The target was pyrroloquinoline quinone biosynthesis peptide chaperone PqqD from Hyphomicrobiales.

Target sequence: MGDARCADAGLWRSGAHPARRIPSGGQKVSTPRTRAIVSQDARPTLPHHIRIQFDPVRQAWAVLSPERVFWPNDVSLDILRLCDGRSTVAAITDRLAAEYDADAKDVAADVHDFLQEWTDKLLVKL

Starting nanobody, numbered sequentially along the chain: QVQLQESGGGLVQPGGSLRLSCAASGTLARILLLGWYRQAPGKERELVASIFSDGGTAYAESVEGRFTISRDNVKNTLYLQMNSLKPEDTAMYYCRDVIDDSWGQGTQVTVSS

The predicted pose of the binder on its target:
Amino acid sequence: MGDARCADAGLWRSGAHPARRIPSGGQKVSTPRTRAIVSQDARPTLPHHIRIQFDPVRQAWAVLSPERVFWPNDVSLDILRLCDGRSTVAAITDRLAAEYDADAKDVAADVHDFLQEWTDKLLVKL
Amino acid sequence: QVQLQESGGGLVQPGGSLRLSCAASGTLARILLLGWYRQAPGKERELVASIFSDGGTAYAESVEGRFTISRDNVKNTLYLQMNSLKPEDTAMYYCRDVIDDSWGQGTQVTVSS
Repeated sequence: MGDARCADAGLWRSGAHPARRIPSGGQKVSTPRTRAIVSQDARPTLPHHIRIQFDPVRQAWAVLSPERVFWPNDVSLDILRLCDGRSTVAAITDRLAAEYDADAKDVAADVHDFLQEWTDKLLVKL
Repeated sequence: QVQLQESGGGLVQPGGSLRLSCAASGTLARILLLGWYRQAPGKERELVASIFSDGGTAYAESVEGRFTISRDNVKNTLYLQMNSLKPEDTAMYYCRDVIDDSWGQGTQVTVSS
């Protein structure tokens, strides 16, 4: 259905996926504001208007905003579920690297890139 | 596919109230995200209000405090209660199933003296 165009987090299991360049949006001339940059110490959270809900009709997990739906992959959902406002990006990275038995540097890059894109789209708050 | 039909529009004076209804052919409770949108002549369609399956709501800044979105899963109907109407609220109003991108045919609201 309406798939999100955000980059999904990479595959971190054995045989690590090559790093991908993050698509960046154009300049935000219509709503200028300082871009929030993801740091290792940030404690990301989902804004109150963003929901993760299972869609039983489509048998998939959706991320909902007031007028859009996104269908992230399992790894992206794992990142979002750890965005509880209490875990640092570093802690999220370490936990996912351990859970997936993956190289921490690759996981850190993918977590950073995913969170930056979703923060830029106002789907995650730092 | 859920089919949607709006009703309740009409001519009303400034400061007045209207309640819009949107009847659904399928089970409304299964729809994760429903919304009311409006389109004024010569303008793009814009979100007015949304309601999630968990009951959470969101409103456009221009209508917050004046409009209320709600749904009745027993009657299988989405509502928009519009109070303190202003001439700038004049538009065709549509309900939408955001997940399926399904729209009703619209109901006209005209606010004028």

All structures here were modeled, so every binding effect is a prediction rather than a measurement.

## Candidate 1

The variant with Leu33Asp and Ile99Asp was predicted to be a severely compromised binder compared with the starting nanobody, which remained the working design. Leu33 in CDR1 had rested on target Pro66, and Ile99 in CDR3 on target Arg58, Val69 and Trp71. The variant had no reliable pose, possibly because burying carboxylates against largely nonpolar surfaces is costly.

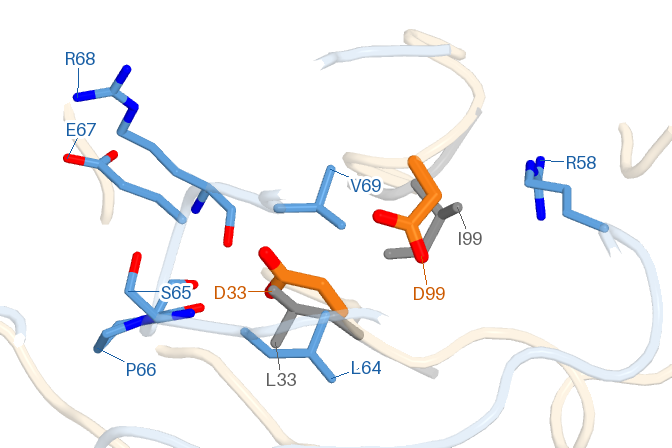
Leu33Asp and Ile99Asp overlaid on the earlier pose near target Arg58, Pro66 and Val69, with old side chains gray, new ones orange and target residues blue. In every panel, a dashed line is a polar contact in that particular model; the text goes by what most predictions agree on, which may be fewer bonds.

## Candidate 2

Adding Leu32Phe and Phe52Ser was expected to make binding much weaker. Leu32 in CDR1 had packed against target Asp55 and Leu64, while Phe52 in CDR2 had covered target Arg51, Leu64 and Ser65. No dependable complex emerged. Serine could hardly replace that ring's surface, though the larger residue at binder position 32 may also have mattered.

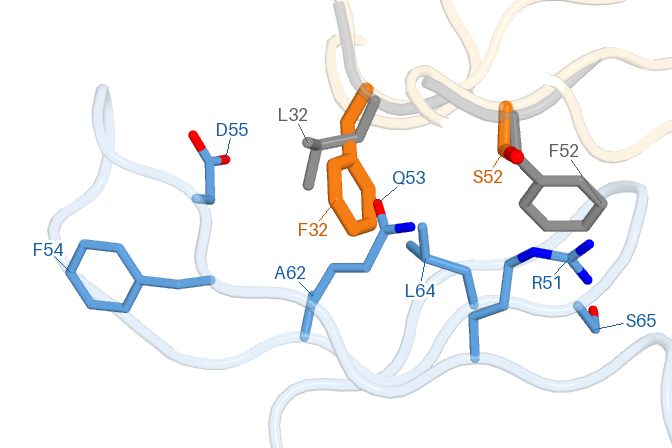
Leu32Phe and Phe52Ser overlaid on the earlier pose near target Arg51, Asp55 and Leu64.

## Candidate 3

With Phe52Trp and Ile99Tyr, modeled association was strongly disfavored relative to the working design. Both edits enlarged contacting side chains, one beside target Arg51 and Leu64, the other beside target Val69 and Trp71. The binder could not be placed with confidence, perhaps because one or both sites lacked room.

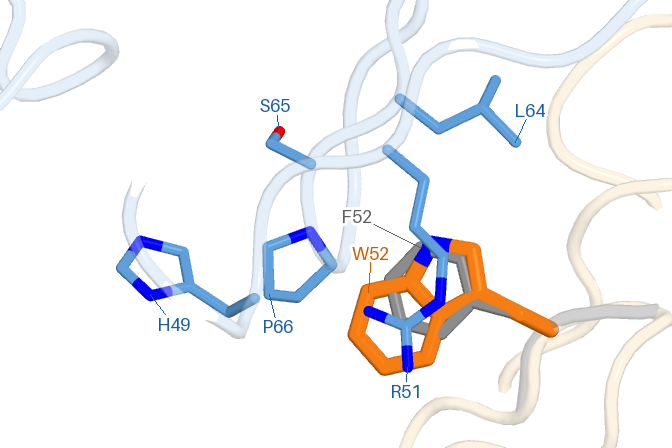
Phe52Trp overlaid on the earlier pose near target Arg51, Leu64 and Ser65.

## Candidate 4

Leu33Gly and Ser50Ile gave a binder predicted to bind more weakly than the working design. Gly33 lost leucine's contact with target Pro66 and only grazed target Leu64. In CDR2, Ile50 still touched that proline but lacked the hydroxyl with which serine had hydrogen-bonded to its backbone. The pose shifted, and binder Tyr37 and Arg96 bonded to that backbone instead, while binder Leu47, Phe52 and Asp54 lost packing contacts.

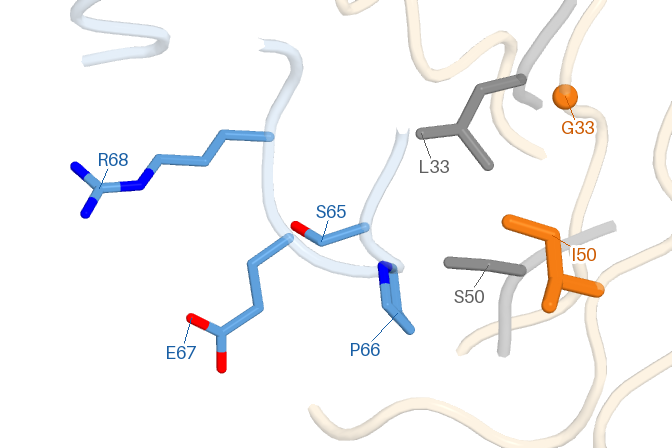
Leu33Gly and Ser50Ile near target Pro66 and Glu67.

## Candidate 5

The Leu32Lys and Ser53Glu variant behaved as a far poorer binder in the model and had no trustworthy pose. Lysine brought charge to the leucine's site on target Asp55 and Leu64, and the nearby aspartate evidently did not rescue it. Glutamate may have been too long to reproduce the hydrogen bond from CDR2 Ser53 to target Gln53.

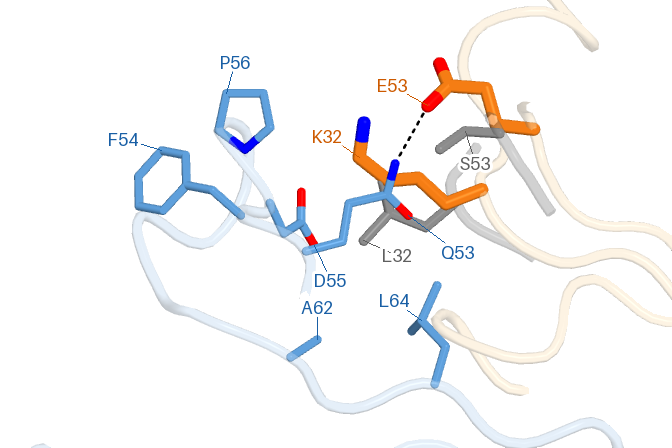
Leu32Lys and Ser53Glu near target Gln53, Asp55 and Leu64.

## Candidate 6

Introducing Arg30Gly and Phe52Tyr was expected to tighten binding, and this became the working design. Tyr52 kept the ring's packing on target Arg51, Leu64 and Ser65 and added a hydrogen bond to the backbone of target His49. Binder Asp101 also picked up target Met1. CDR1 position 30 made no lasting contact either way, so the new hydroxyl was the likelier cause, although the edits were not separated.

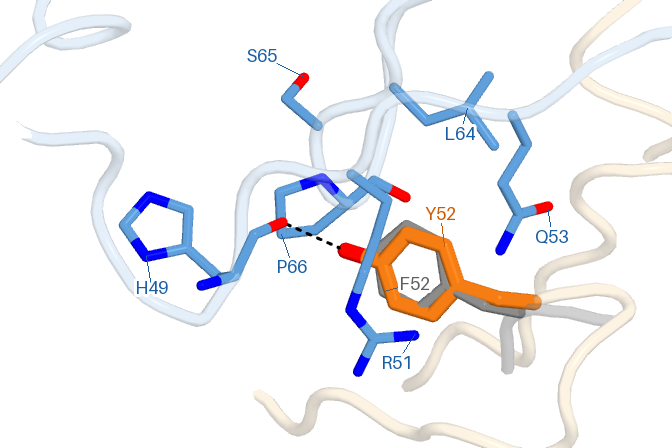
Phe52Tyr near target His49, Arg51 and Leu64.

## Candidate 7

For the binder carrying Ala58Val and Val98Tyr, predicted association was less favorable than for the working design. Val58 in CDR2 sat on target Pro66, as alanine had. In CDR3, Tyr98 kept valine's contact with target Glu67 but traded target Arg68 for packing and a backbone hydrogen bond at Pro66. Binder Tyr37 and Tyr52 lost packing, and binder Asp54 lost its bond to target Gln53, suggesting that the bulky ring unsettled the wider interface.

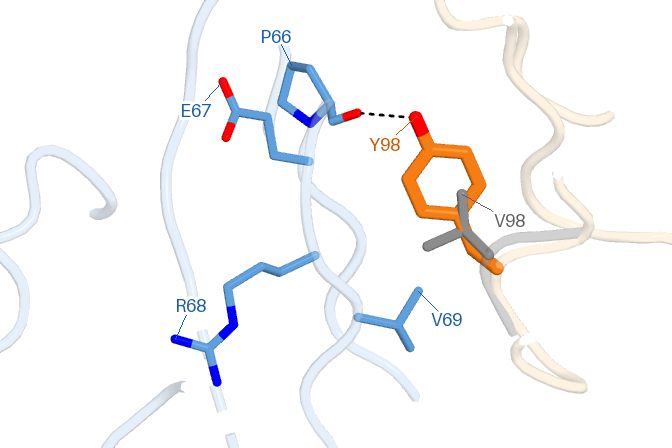
Val98Tyr near target Pro66, Glu67 and Arg68, with the old binder overlaid on the new pose.

## Candidate 8

The binder with Tyr52Asp and Val98Phe was computed to bind far more weakly, with no credible pose. Aspartate might have paired with target Arg51, but it removed the ring and probably could not reach target His49. Phenylalanine again put bulk beside target Glu67 and Arg68.

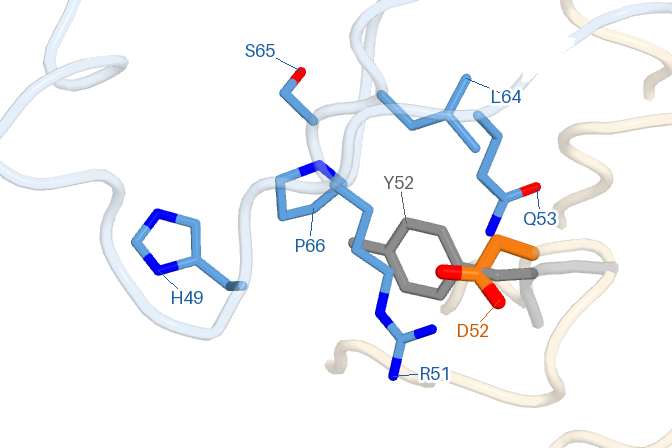
Tyr52Asp near target His49, Arg51 and Leu64.

## Candidate 9

The variant with Gly56Ser and Asp100Pro was modeled as a compromised binder. CDR2 position 56 only brushed target Arg51 before and after. Pro100 gave up the CDR3 salt bridge to target Arg58, and binder Val98 and Ile99 lost contacts too, although binder Leu33 gained some. The missing charge and proline's restricted backbone plausibly disturbed the loop.

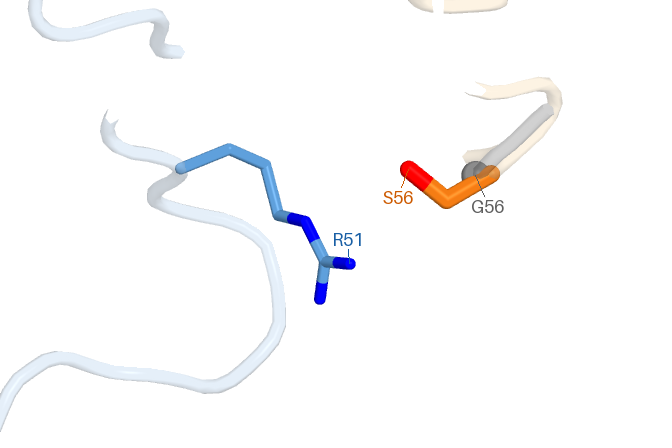
Gly56Ser near target Arg51, with the old binder overlaid on the new pose.

## Candidate 10

Adding Tyr52Leu and Asp101Tyr was predicted to weaken binding greatly, and no reliable complex formed. Leucine was hydrophobic but offered neither a flat face for target Arg51 nor a hydroxyl for target His49. The CDR3 edit replaced the aspartate touching target Met1 and could have contributed.

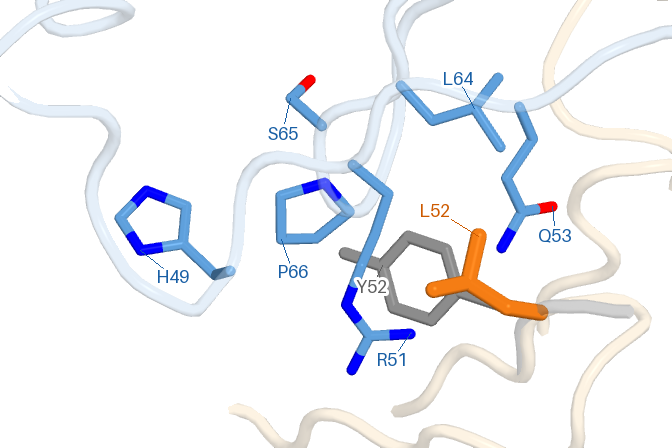
Tyr52Leu overlaid on the earlier pose near target His49, Arg51 and Leu64.

## Candidate 11

With Ala58Val and Val98Thr, modeled association was favored over the working design, and both edits were carried forward. Val58 stayed on target Pro66, and Thr98 on target Glu67 and Arg68, so the contacts did not explain the gain. This variant differed from candidate 7 only at binder position 98, showing that threonine was preferred to tyrosine there. It may have suited the charged neighbors by adding polarity at valine's size.

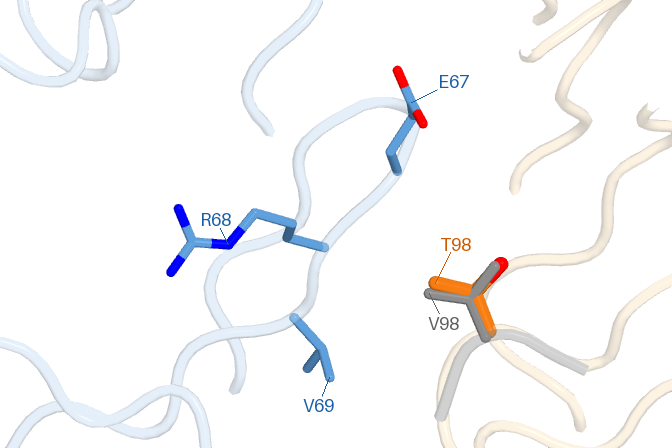
Val98Thr near target Glu67, Arg68 and Val69.

## Candidate 12

Ile99Met and Asp101Glu produced a binder expected to bind much more weakly than the working design. Met99 retained isoleucine's contacts with target Arg58, Val69 and Trp71, but Glu101 no longer held target Met1. Binder Tyr37, Arg96 and Thr98 all lost contacts with target Glu67, so the longer side chains may have shifted CDR3.

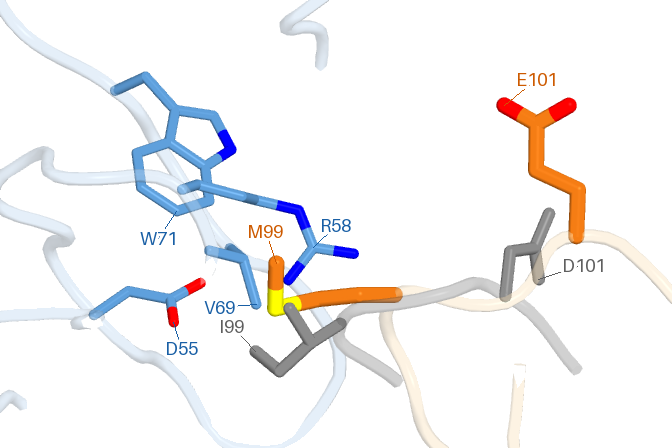
Ile99Met and Asp101Glu near target Arg58, Val69 and Trp71, with the old binder overlaid on the new pose.

## Candidate 13

The Leu33Gly and Arg96Pro variant was predicted to be a badly impaired binder and had no dependable pose. By then, binder Leu33 only skimmed the target, whereas Arg96 in CDR3 hydrogen-bonded to the backbone of target Glu67. Proline could not donate that bond, and either edit might have distorted the binder's backbone.

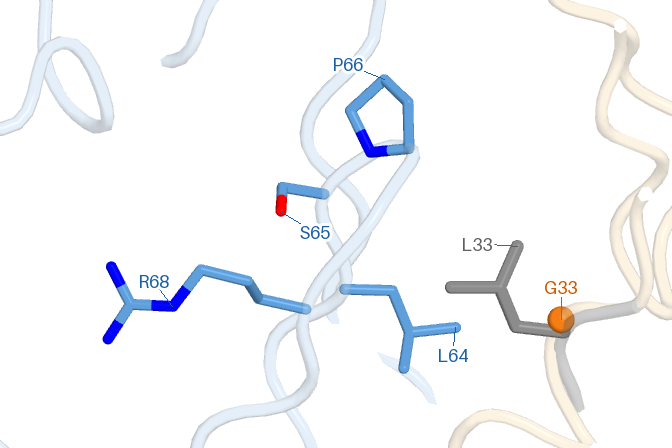
Leu33Gly overlaid on the earlier pose near target Leu64, Pro66 and Arg68.

## Candidate 14

Introducing Tyr52Ile and Ile99Phe was expected to make binding far weaker, and the pose was uncertain. Isoleucine removed the ring lying on target Arg51 and Leu64, along with its bond to target His49. Phenylalanine, like tyrosine earlier, may have crowded the site by target Val69 and Trp71.

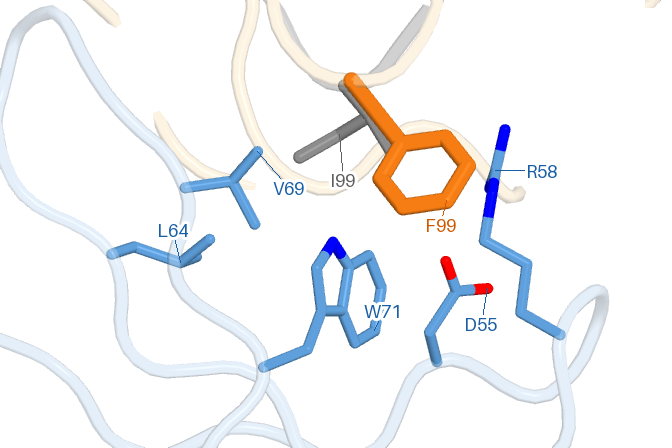
Ile99Phe overlaid on the earlier pose near target Arg58, Val69 and Trp71.

## Candidate 15

For the binder carrying Ser50Lys and Tyr52Asn, computed association was heavily disfavored, with no convincing pose. The edits replaced both hydroxyls that had bonded to the target backbone, at Pro66 and His49 respectively. Lysine was probably too long for the serine's place, and asparagine too short for the tyrosine's.

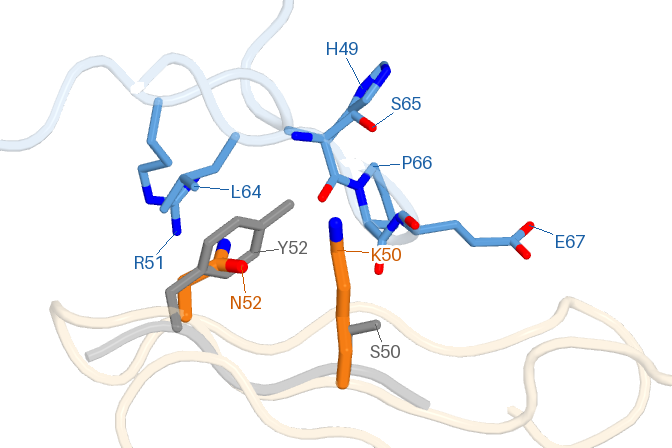
Ser50Lys and Tyr52Asn overlaid on the earlier pose near target His49, Arg51 and Pro66.

## Candidate 16

The binder with Leu28Ile and Thr98Val was predicted to bind far more weakly than the working design. CDR1 position 28 had no stable target contact in either form. Val98 kept target Arg68 but lost Glu67. Binder Tyr37 moved from that glutamate to the target's Pro66 backbone, and binder Asp54 lost its bond to target Gln53. This supported a role for the threonine hydroxyl, though an indirect effect of Ile28 remained possible.

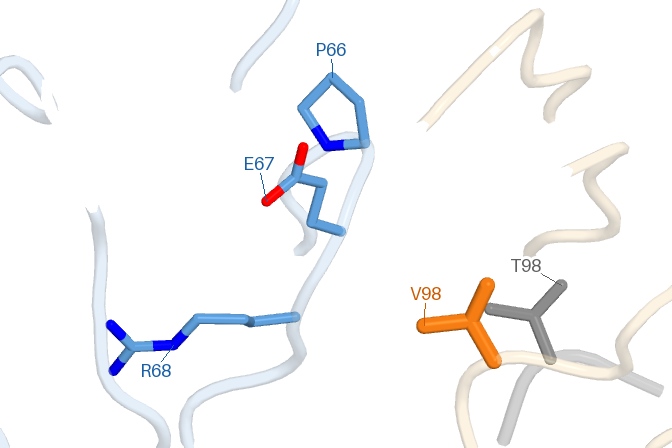
Thr98Val near target Pro66, Glu67 and Arg68.

## Candidate 17

The variant with Leu33Val and Ile99Thr behaved as an improved binder in the model and became the working design. Val33 packed against target Leu64 and Val69, where leucine had made only glancing contacts. Thr99 kept target Trp71 but released Arg58 and Val69. Binder Tyr52 gained packing on target Pro66, and binder Asp54 on target Gln53. Together, the smaller side chains may have let the binder settle closer.

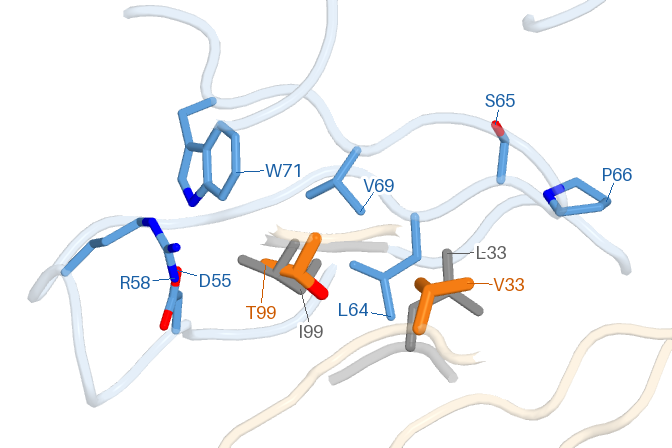
Leu33Val and Ile99Thr near target Leu64, Val69 and Trp71.

## Candidate 18

Adding Leu32Arg and Ser53Leu was expected to weaken binding sharply. Neither new residue held the target, so the packing on target Asp55 and Leu64 and serine's bond to target Gln53 disappeared. Binder Tyr52, Asp54 and Thr99 also lost contacts, while binder Val33 gained target Pro66. As with lysine earlier, a positive charge near the target's aspartate brought no evident benefit.

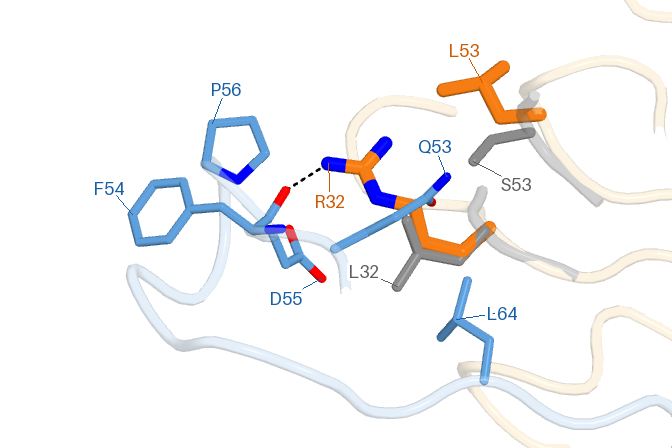
Leu32Arg and Ser53Leu near target Gln53, Asp55 and Leu64, with the old binder overlaid on the new pose.

## Candidate 19

With Leu32Phe and Arg96Glu, predicted association was strongly disfavored relative to the working design. Phe32 kept target Asp55 and Leu64 and reached target Gln53, but binder Asp54 lost its hold on that glutamine. Glu96 lost arginine's backbone bond to target Glu67 and may have been repelled by its like charge. Either edit could have driven the loss.

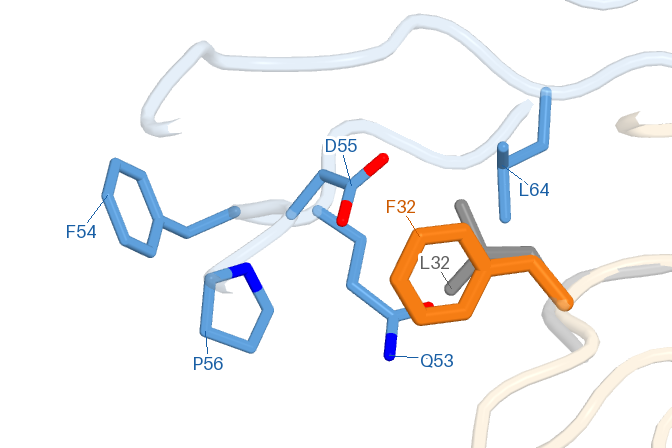
Leu32Phe near target Gln53, Asp55 and Leu64, with the old binder overlaid on the new pose.

## Final design

Candidate 17 was the best overall, carrying Arg30Gly, Leu33Val, Phe52Tyr, Ala58Val, Val98Thr and Ile99Thr. It had a confidently modeled interface and was predicted to bind far better than the starting nanobody.

Final sequence: QVQLQESGGGLVQPGGSLRLSCAASGTLAGILVLGWYRQAPGKERELVASIYSDGGTVYAESVEGRFTISRDNVKNTLYLQMNSLKPEDTAMYYCRDTTDDSWGQGTQVTVSS

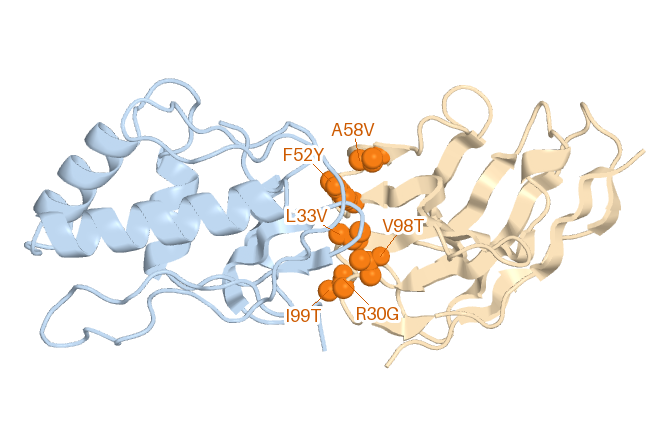
The whole final complex, with the target pale blue, the binder pale orange and side chains that differ from the start as orange spheres.

## What the target wants from a binder

The predictions favored tyrosine at binder position 52, packing across target Arg51 and Leu64 through Pro66 while bonding to the His49 backbone. Nearby, they favored keeping binder Ser50 for the target's Pro66 backbone and binder Ser53 for target Gln53. Modest aliphatic side chains suited the nonpolar patches: binder Leu32 and Val33 on target Leu64, and binder Val58 on target Pro66. In CDR3, the best design used threonine at 98 for target Glu67 and Arg68, and at 99 for target Trp71.

Binder Asp54 and Asp100 supplied salt bridges to target Arg51 and Arg58, and binder Arg96 bonded to the target's Glu67 backbone. The predictions disfavored variants with nonaromatic residues or tryptophan at binder position 52, charge at 32 or 33, aromatic rings at 32, 98 or 99, or proline at 96 or 100. Because edits came in pairs, these individual preferences remained inferences.